Client: The target is a polyisoprenoid-binding protein from Burkholderiales, possibly one domain of it.
Target sequence: MTKLFASLLFTAALLPAQAATLQPEKSDVTFTFKQMGVPVDGKFKKFEAQLDFDAKKPEAGKIAFTVDLGSVSLGDPSFDKELAGATWFDTKRNGKATFVSTGIKATGPGKYDVAGKLTIKGAARDLVVPITVAGGVASGSVPIKRLDFKIGDGEWADTSIVANDVTVKFKLAFAGL
The starting design is a 63-residue minibinder.
Starting binder sequence: MDAKKEFLKAFKKLFKKLKEKGGSEEELKALNRIFFDEYRYMLENGDTKEVLEELEEFKKAIQ

Backbone model:
């Protein structure tokens, strides 16, 4: 009868915890880079997040964030088509970018450092993402070096044409955060 | 190969001129869209006769 006991324990452990639910229509994932020294703004239209987080126990939290790379938009179909191509995101073979947390540390009221692994185009990098949580919104800004992930390689790897630095900004609204 | 380098030089000069005469953010972004389309075209086609002719006409137009 140990199986019935384990099943009850398992069910009870699942009932009290809740995952916050992403509200995509109130959320935004954007980025800025420079081409020929001119800022270019873009966004991803499709993304999802799984957030298991309790402000009383932030170190026990888990964050998984996924971006559909094919949803990239610079507001120009020619640019968007190029970014989906093999030189840039290669969305046919690498449809998603993922960030999976490995640790969360409180750094002040509503402020956290989220350590995790960012995977884009098959390349992985560990980073720490500072996040502010206020009013049910997790927000932040993270610098990315695009060439670490071979985004814009070949002739586009010339950083005098497209800068290596990309600033990613996010506002992720969650019901239940 | 040489066409893309001359094209970049010509476009860098054009960006500099636009900035020096106080070009707006919108104007710089519009030039940047033109640059992106033209540079990609040249990368895809290489130093063909058509590319070299287009480059020479562009260089005349921006004098």
């Amino acid at each position: 009868m140990t199986k019935l006991f384990a099943s009850l324990l398992f069910t009870a452990a699942l009932l009290p915890a809740q995952a916050a639910t992403l509200q995509p229509e109130k959320s935004d994932v954007t980025f800025t880079f420079k081409q020929m020294g001119v800022p270019v703004d873009g966004k991803f239209k499709k993304f999802e997040a799984q957030l298991d987080f309790d402000a009383k126990k932030p170190e026990a939290g888990k964050i998984a964030f996924t971006v559909d790379l094919g949803s990239v938009s610079l507001g120009d179909p020619s640019f968007d088509k190029e970014l989906a191509g093999a030189t840039w995101f290669d969305t046919k073979r690498n449809g998603k970018a993922t960030f999976v947390s490995t640790g969360i540390k409180a750094t002040g009221p509503g402020k956290y450092d989220v350590a995790g692994k960012l995977t884009i185009k098959g390349a992985a990098r560990d980073l720490v993402v500072p996040i502010t949580v206020a009013g049910g919104v997790a927000s932040g800004s993270v610098p990315i070096k695009r060439l670490d992930f071979k985004i814009g390689d070949g002739e586009w790897a010339d950083t005098s044409i497209v800068a290596n630095d990309v600033t990613v900004k996010f506002k992720l609204a969650f019901a239940g955060l | 190969m040489d066409a893309k380098k001359e094209f970049l030089k010509a476009f860098k000069k054009l960006f500099k001129k636009l900035k020096e005469k106080g070009g707006s953010e919108e104007e710089l972004k519009a030039l940047n869209r033109i640059f992106f389309d033209e540079y990609r075209y040249m990368l895809e086609n290489g130093d063909t006769k058509e590319v070299l002719e287009e480059l020479e006409e562009f260089k005349k137009a921006i004098q």
Where does it sit on the target?

Consultant: Two binder helices lie on a site with a greasy part and a charged part. M36, V38, F79, W156 and I161 of the target offer greasy surface, while its E82 and E155 carry negative charge and its Q35, S78 and S160 can hydrogen-bond. From the binder's helix 1, L8, K12 and F15 face the site; from helix 2, N32, F35, F36, D37, Y39, R40 and L43 do. Structures and outcomes alike are computed, not measured: the effect of each sequence change is inferred from how a structure prediction model rates the interface.

Client: Take D37L with L43S, both on the binder's helix 2. One polar residue turns greasy and one greasy residue turns polar. How does that mutant do?

Consultant: It is predicted to bind more weakly than the running best, here the start, which stays. D37 hydrogen-bonds to the target's S78, and L37 leaves only a faint contact there. L43 packs against the target's E155 and W156, and S43 has no steady contact. Likely each edit puts the wrong polarity in its place, but the pair can't be split.

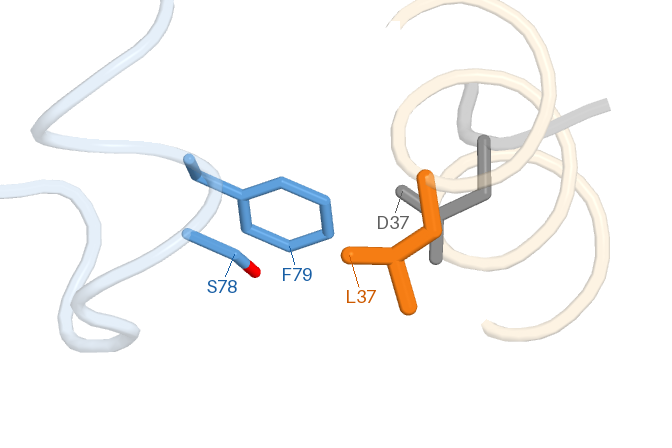
Close-up of D37L: old side chain gray, new one orange, the target's S78 and F79 blue. Throughout, dashed lines are the polar contacts of just the one model drawn; only those that persist from model to model count as bonds in the text.

Client: Next, K12E on helix 1 with F35W on helix 2: a charge reversal plus a larger aromatic.

Consultant: Predicted binding is weaker, so neither edit is kept. K12 packs on the target's M36 and hydrogen-bonds to its S160; E12 holds nothing steadily. F35 packs on the target's M36 and I161, and W35 loses both. The bulkier ring may not fit, though the edits came together and their shares are unknown.

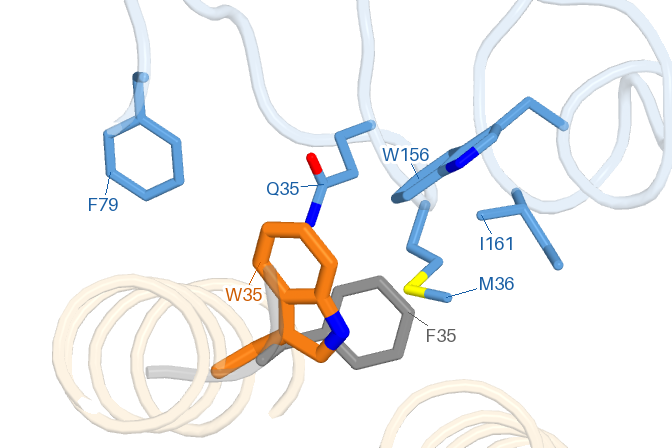
Close-up of F35W, with the target's Q35, M36, F79, W156 and I161.

Client: What about F15Y on helix 1, which adds one hydroxyl to the ring?

Consultant: This mutant is predicted to bind more tightly and becomes the running best. F15 packs on the target's M36 and V38. Y15 keeps M36, adds S160 and I161, and its side chain hydrogen-bonds to the backbone of S160. The hydroxyl probably helps by giving an aromatic residue a polar partner. The whole pose also shifts, bringing L8 onto the target's E155 and W156, so the gain may not be local.

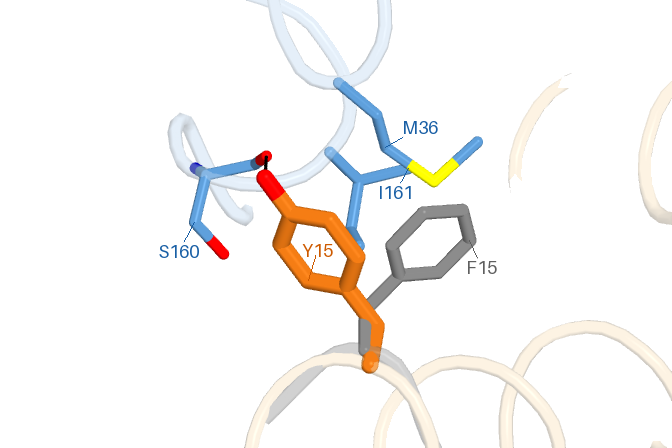
Close-up of F15Y, the old binder laid onto the new pose, with the target's M36, S160 and I161.

Client: Now N32Y and E44T together, both on helix 2. A small amide becomes a large ring, and an acid becomes a short neutral side chain.

Consultant: Predicted binding is far weaker, and the running best stands. In it, N32 packs on the target's M36 and V38, and E44 hydrogen-bonds to the target's S78. For the mutant, the prediction settles on no reliable arrangement, so its new contacts can't be read. Tyrosine's bulk at position 32 is one possible cause, but this pair alone doesn't prove it.

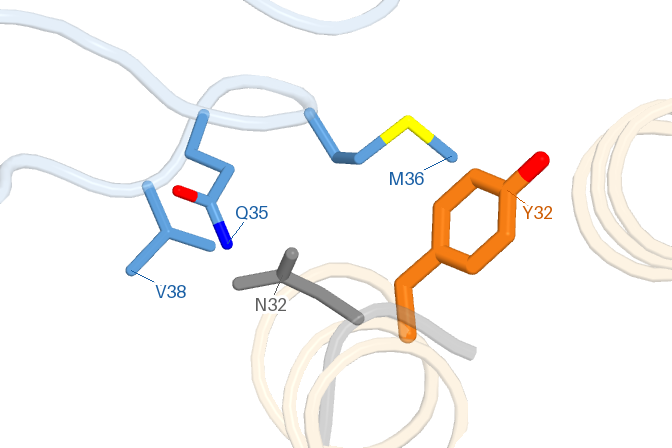
Close-up of N32Y, with the target's Q35, M36 and V38.

Client: Y39F, on helix 2, takes a hydroxyl away. Does that cost anything?

Consultant: No, the mutant is predicted to bind more tightly, and F39 is carried forward. Y39 packs on the target's F79 and W156 and hydrogen-bonds to its E82. F39 gives up that bond but keeps both aromatic neighbors and packs along E82 too. A plain ring probably suits this greasy pocket better. Elsewhere, the binder's K4 now forms a salt bridge with E82.

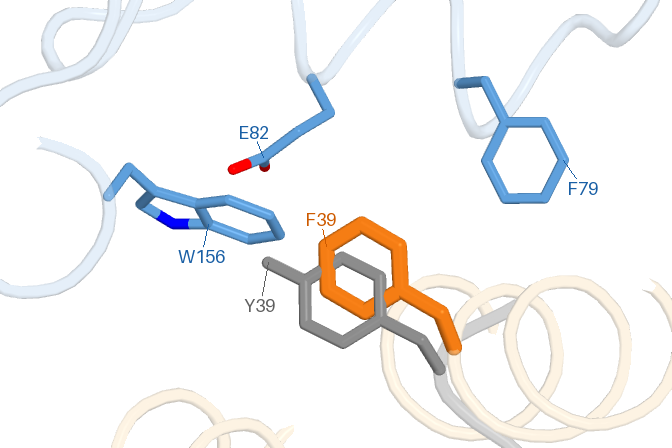
Close-up of Y39F, with the target's F79, E82 and W156.

Client: L8V, on helix 1, stays greasy but is smaller.

Consultant: Predicted binding is weaker, so L8 stays. Both side chains pack on the target's E155 and W156, so the direct contacts don't show the loss. Valine's smaller size may fill the space less well. Away from the edit, the binder's F35 loses the target's I161 and its F39 loses E82.

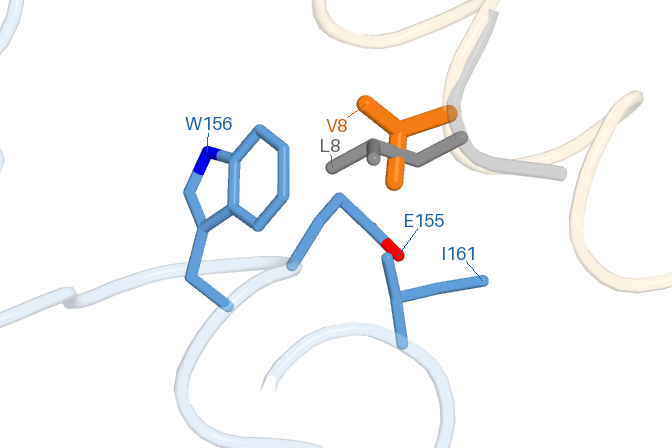
Close-up of L8V, with the target's E155, W156 and I161.

Client: K29Q, on helix 2, removes a positive charge.

Consultant: It makes almost no difference to predicted binding, and the running best is unchanged. K29 packs on the target's V38, and Q29 does the same. The charge has no partner in the modelled contacts, which probably explains why losing it matters little.

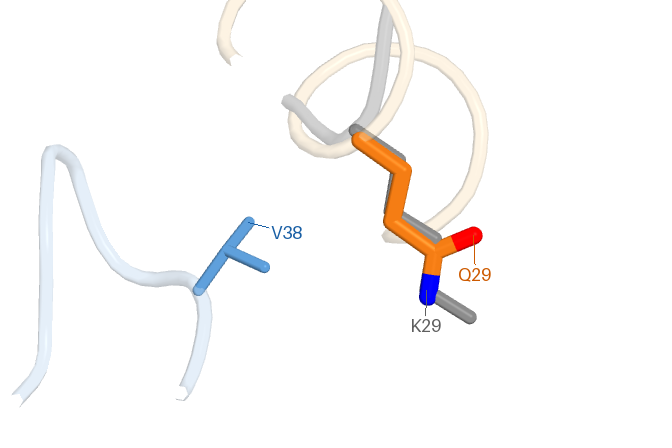
Close-up of K29Q, with the target's V38.

Client: Then E44T by itself, without the tyrosine at 32?

Consultant: Predicted binding is about the same, and E44 is kept. E44's hydrogen bond to the target's S78 fades to a slight touch from T44, so that bond seems to be worth little. This makes N32Y the likelier culprit in the earlier pair, though the background has changed since then.

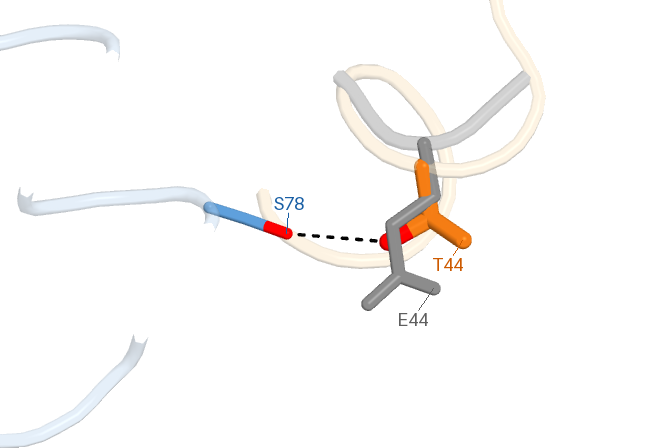
Close-up of E44T, with the target's S78.

Client: K5R on helix 1 with F36N on helix 2: one positive charge for another, and a greasy ring for a small amide.

Consultant: The double mutant is predicted to bind more tightly and becomes the running best. K5 packs on the target's E155; R5 does too and adds a salt bridge. F36 packs on the target's Q35, V40 and F79, while N36 keeps F79 and hydrogen-bonds to Q35. Matching a polar side chain to Q35 may help, but the gain belongs to the pair.

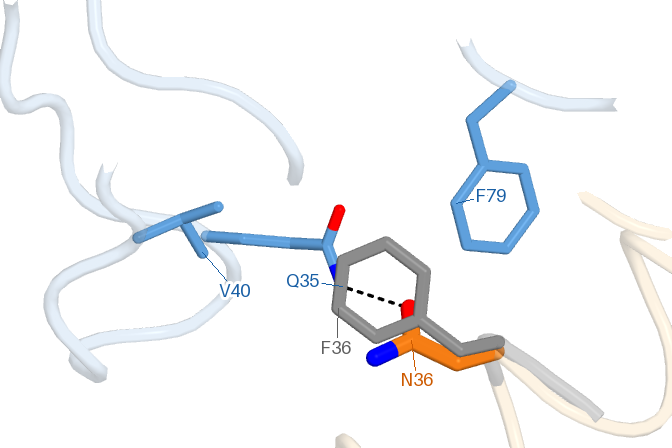
Close-up of F36N, with the target's Q35, V40 and F79.

Client: Consider F11Y on helix 1 and F35L on helix 2, made together.

Consultant: Predicted binding is far weaker, and both phenylalanines stay. Y11 still packs on the target's M36, as F11 does. F35 packs on the target's Q35, M36, W156 and I161, and L35 holds none of them steadily. The visible damage is at position 35, perhaps because leucine lacks the broad ring, but the pair doesn't settle the shares.

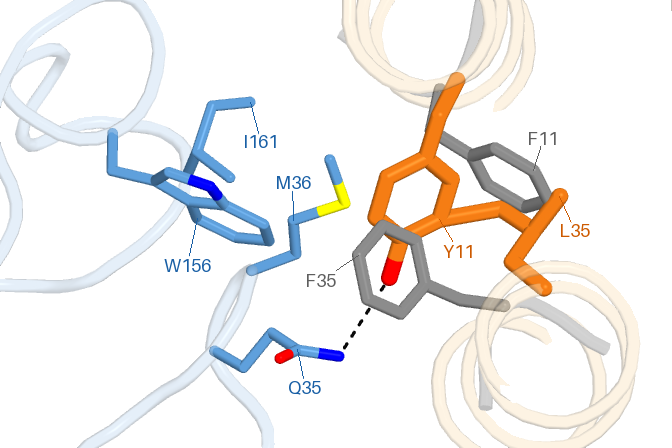
Close-up of F35L and F11Y, with the target's Q35, M36, W156 and I161.

Client: L28Y, on helix 2, puts in a much larger, more polar side chain.

Consultant: Predicted binding hardly moves, and L28 remains. Before and after, residue 28 only grazes the target's M36 and V38. A position with so little contact probably has little to gain or lose.

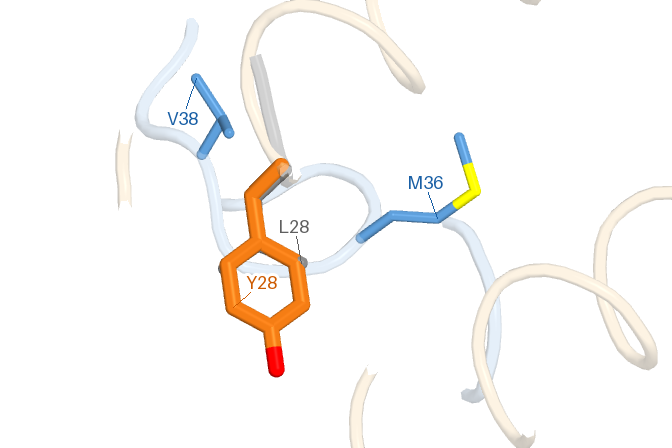
Close-up of L28Y, with the target's M36 and V38.

Client: M1S, in the loop at the binder's start, plus K29E, which reverses a charge on helix 2.

Consultant: This mutant is level with the running best in predicted binding, so nothing is carried forward. Residue 1 has no steady contact with the target in either form. E29 packs on the target's V38 just as K29 does, and V38 has no charge to favor either sign.

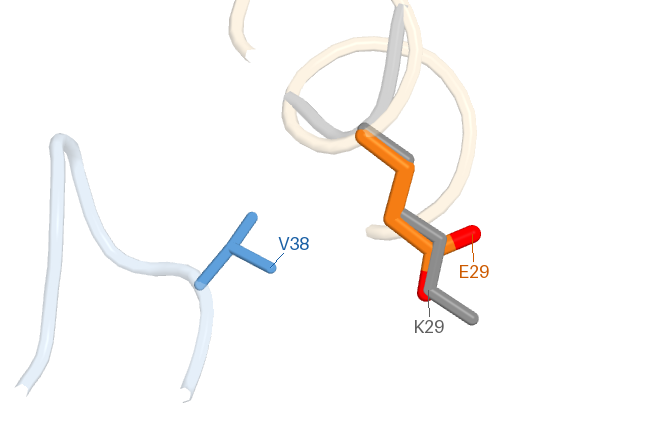
Close-up of K29E, with the target's V38.

Client: And F35L alone, with F11 left in place?

Consultant: It is predicted to bind more weakly, so F35 stays. L35 keeps the target's Q35 but loses M36, W156 and I161, presumably because the smaller side chain covers less of that surface. Several neighbors suffer too: the binder's R5 loses its salt bridge with E155, and N32 its side-chain hydrogen bond to the backbone of M36. The leucine is therefore harmful by itself in the model.

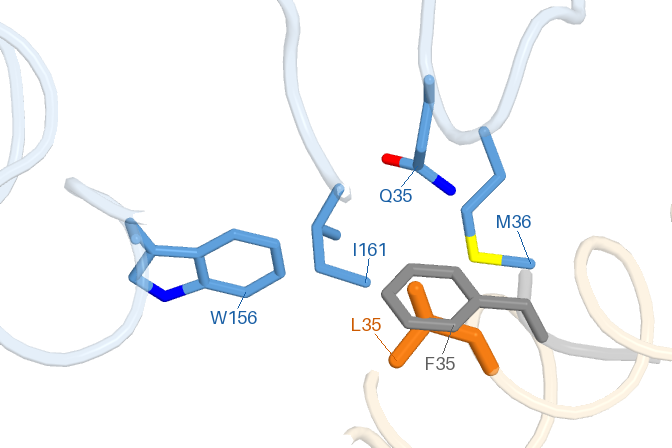
Close-up of F35L, with the target's Q35, M36, W156 and I161.

Client: F11W, on helix 1, trades one aromatic for a bigger one.

Consultant: Predicted binding stays about level, and F11 is kept. Either ring packs on the target's M36, which probably accepts any broad greasy surface. The binder's R5 loses its salt bridge with E155 and F35 loses W156, yet the prediction barely responds.

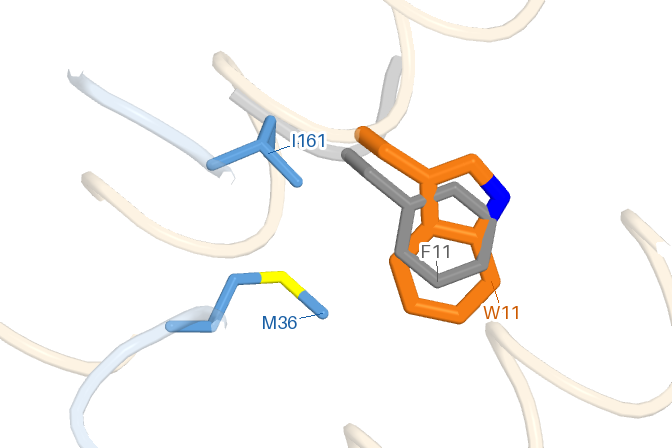
Close-up of F11W, with the target's M36 and I161.

Client: E44K, near the end of helix 2, flips the charge there.

Consultant: There is no real change in predicted binding, and E44 remains. As with threonine, the hydrogen bond to the target's S78 gives way to a slight touch. S78 is neutral, which may be why the sign of the charge matters little.

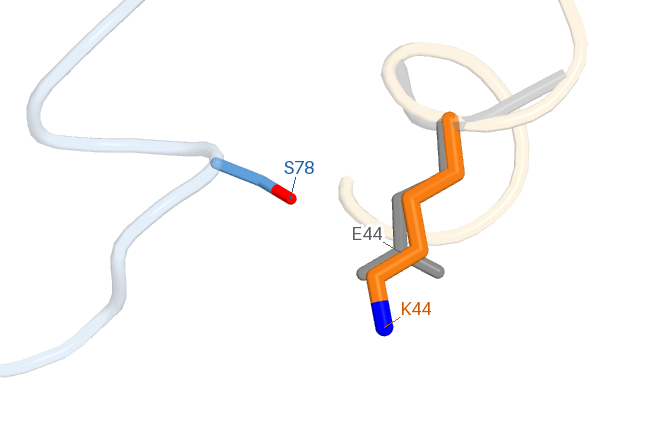
Close-up of E44K, with the target's S78.

Client: R5Q on helix 1 with L28H on helix 2?

Consultant: The double mutant comes out about even in predicted binding, so R5 and L28 stay. Q5 still packs on the target's E155 but, being neutral, has no salt bridge. H28 grazes the target's M36 and V38 as L28 does. The salt bridge from R5 therefore looks dispensable, unless L28H hides a small cost.

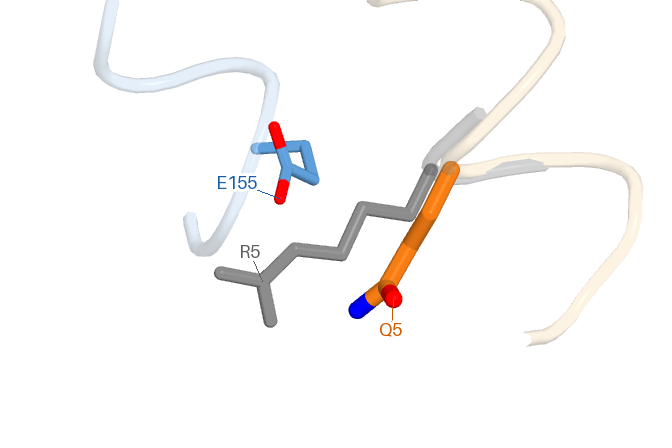
Close-up of R5Q, with the target's E155.

Client: L31E, on helix 2, swaps a greasy side chain for an acid.

Consultant: Predicted binding is far weaker, and L31 stays. L31 packs on the target's M36, whereas E31 has no steady contact. A charged group is probably a poor match for greasy M36. The pose shifts as well, and the binder's K4 and R5 lose their salt bridges with the target's E82 and E155.

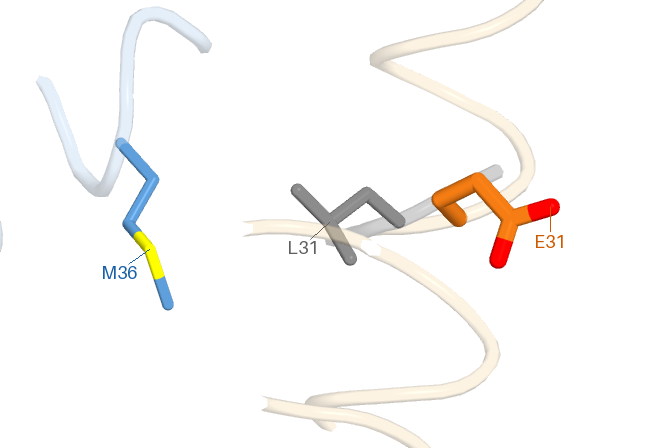
Close-up of L31E, with the target's M36.

Client: L8Q, on helix 1, is close to leucine in size but polar.

Consultant: This mutant is predicted to bind more weakly, and L8 is kept. Q8 still packs on the target's E155 and W156, so the contacts at the edit don't explain the drop. Polarity beside W156 is a plausible reason. The binder's N32 also loses its packing on the target's Q35 and its bond to the backbone of M36.

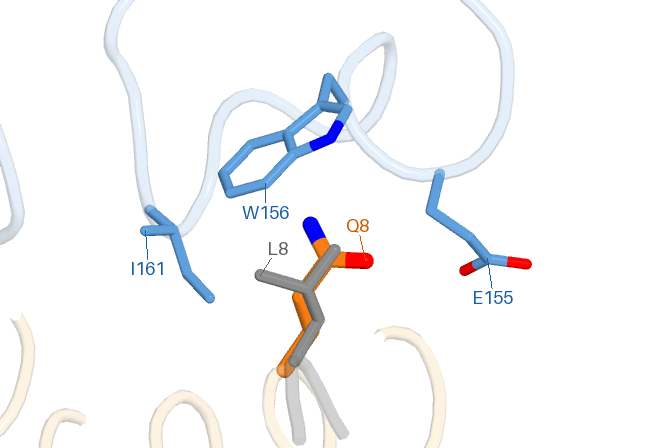
Close-up of L8Q, with the target's E155, W156 and I161.

Client: K29E without the change at residue 1?

Consultant: Predicted binding is again about the same, and the running best holds. E29 packs on the target's V38 as K29 does. With lysine, glutamine and glutamate all comparable, the charge at position 29 seems not to matter.

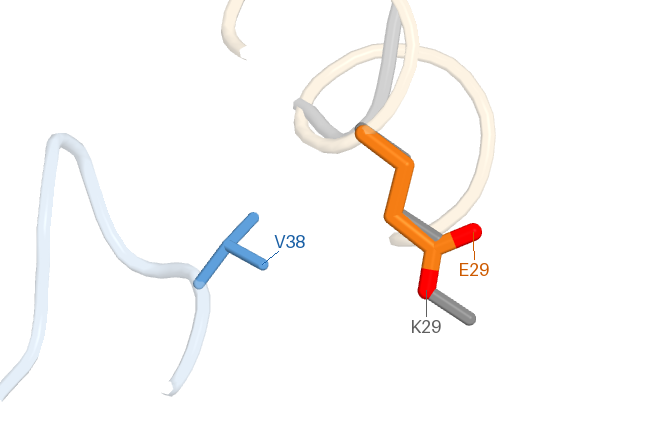
Close-up of K29E, with the target's V38.

Client: So which design comes out on top?

Consultant: The overall best is the one carrying F15Y, Y39F, K5R and F36N. It is predicted to bind far more tightly than the start, though whether it binds in reality is unknown.
Final binder sequence: MDAKREFLKAFKKLYKKLKEKGGSEEELKALNRIFNDEFRYMLENGDTKEVLEELEEFKKAIQ

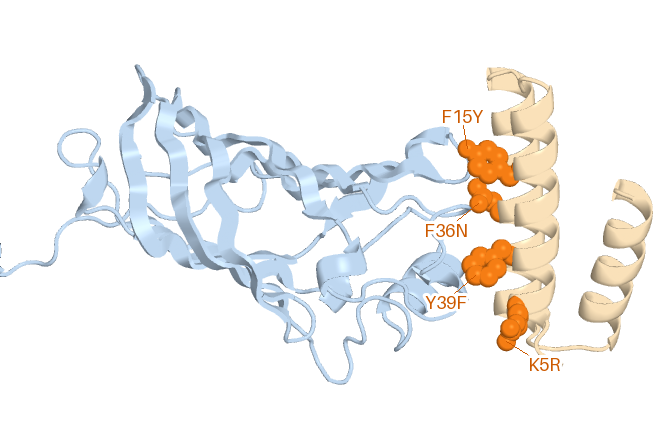
The whole final complex, target pale blue and binder pale orange, with the side chains that differ from the start as orange spheres.

Client: What does this target want from a binder?

Consultant: The predictions favor a greasy core with polar groups placed around it. At position 35, keep phenylalanine, which spans the target's M36, W156 and I161: leucine is worse alone, and tryptophan fared badly alongside K12E. At 8, keep leucine, since both smaller valine and polar glutamine weaken predicted binding. At 31, keep a greasy side chain against M36 and avoid an acid. At 39, phenylalanine beats tyrosine beside F79 and W156. At 11, phenylalanine and tryptophan serve equally.

Polar groups pay where they have a partner. Tyrosine at 15 is favored over phenylalanine, combining a ring on M36 with a hydrogen bond to the target's backbone. Asparagine at 36 can bond to Q35, but its benefit was seen only together with K5R. Asparagine at 32 also bonds around Q35 and M36, and a bulky tyrosine there is suspect. Lysine at 12 ends up in a salt bridge with the target's D158; an acid there looks risky, though it was tried only with F35W.

Positions 28, 29 and 44 tolerate quite different side chains, so they are poor places to look for tighter predicted binding. The lesson is to protect the greasy contacts first, then add polar groups where the target has something to pair with them.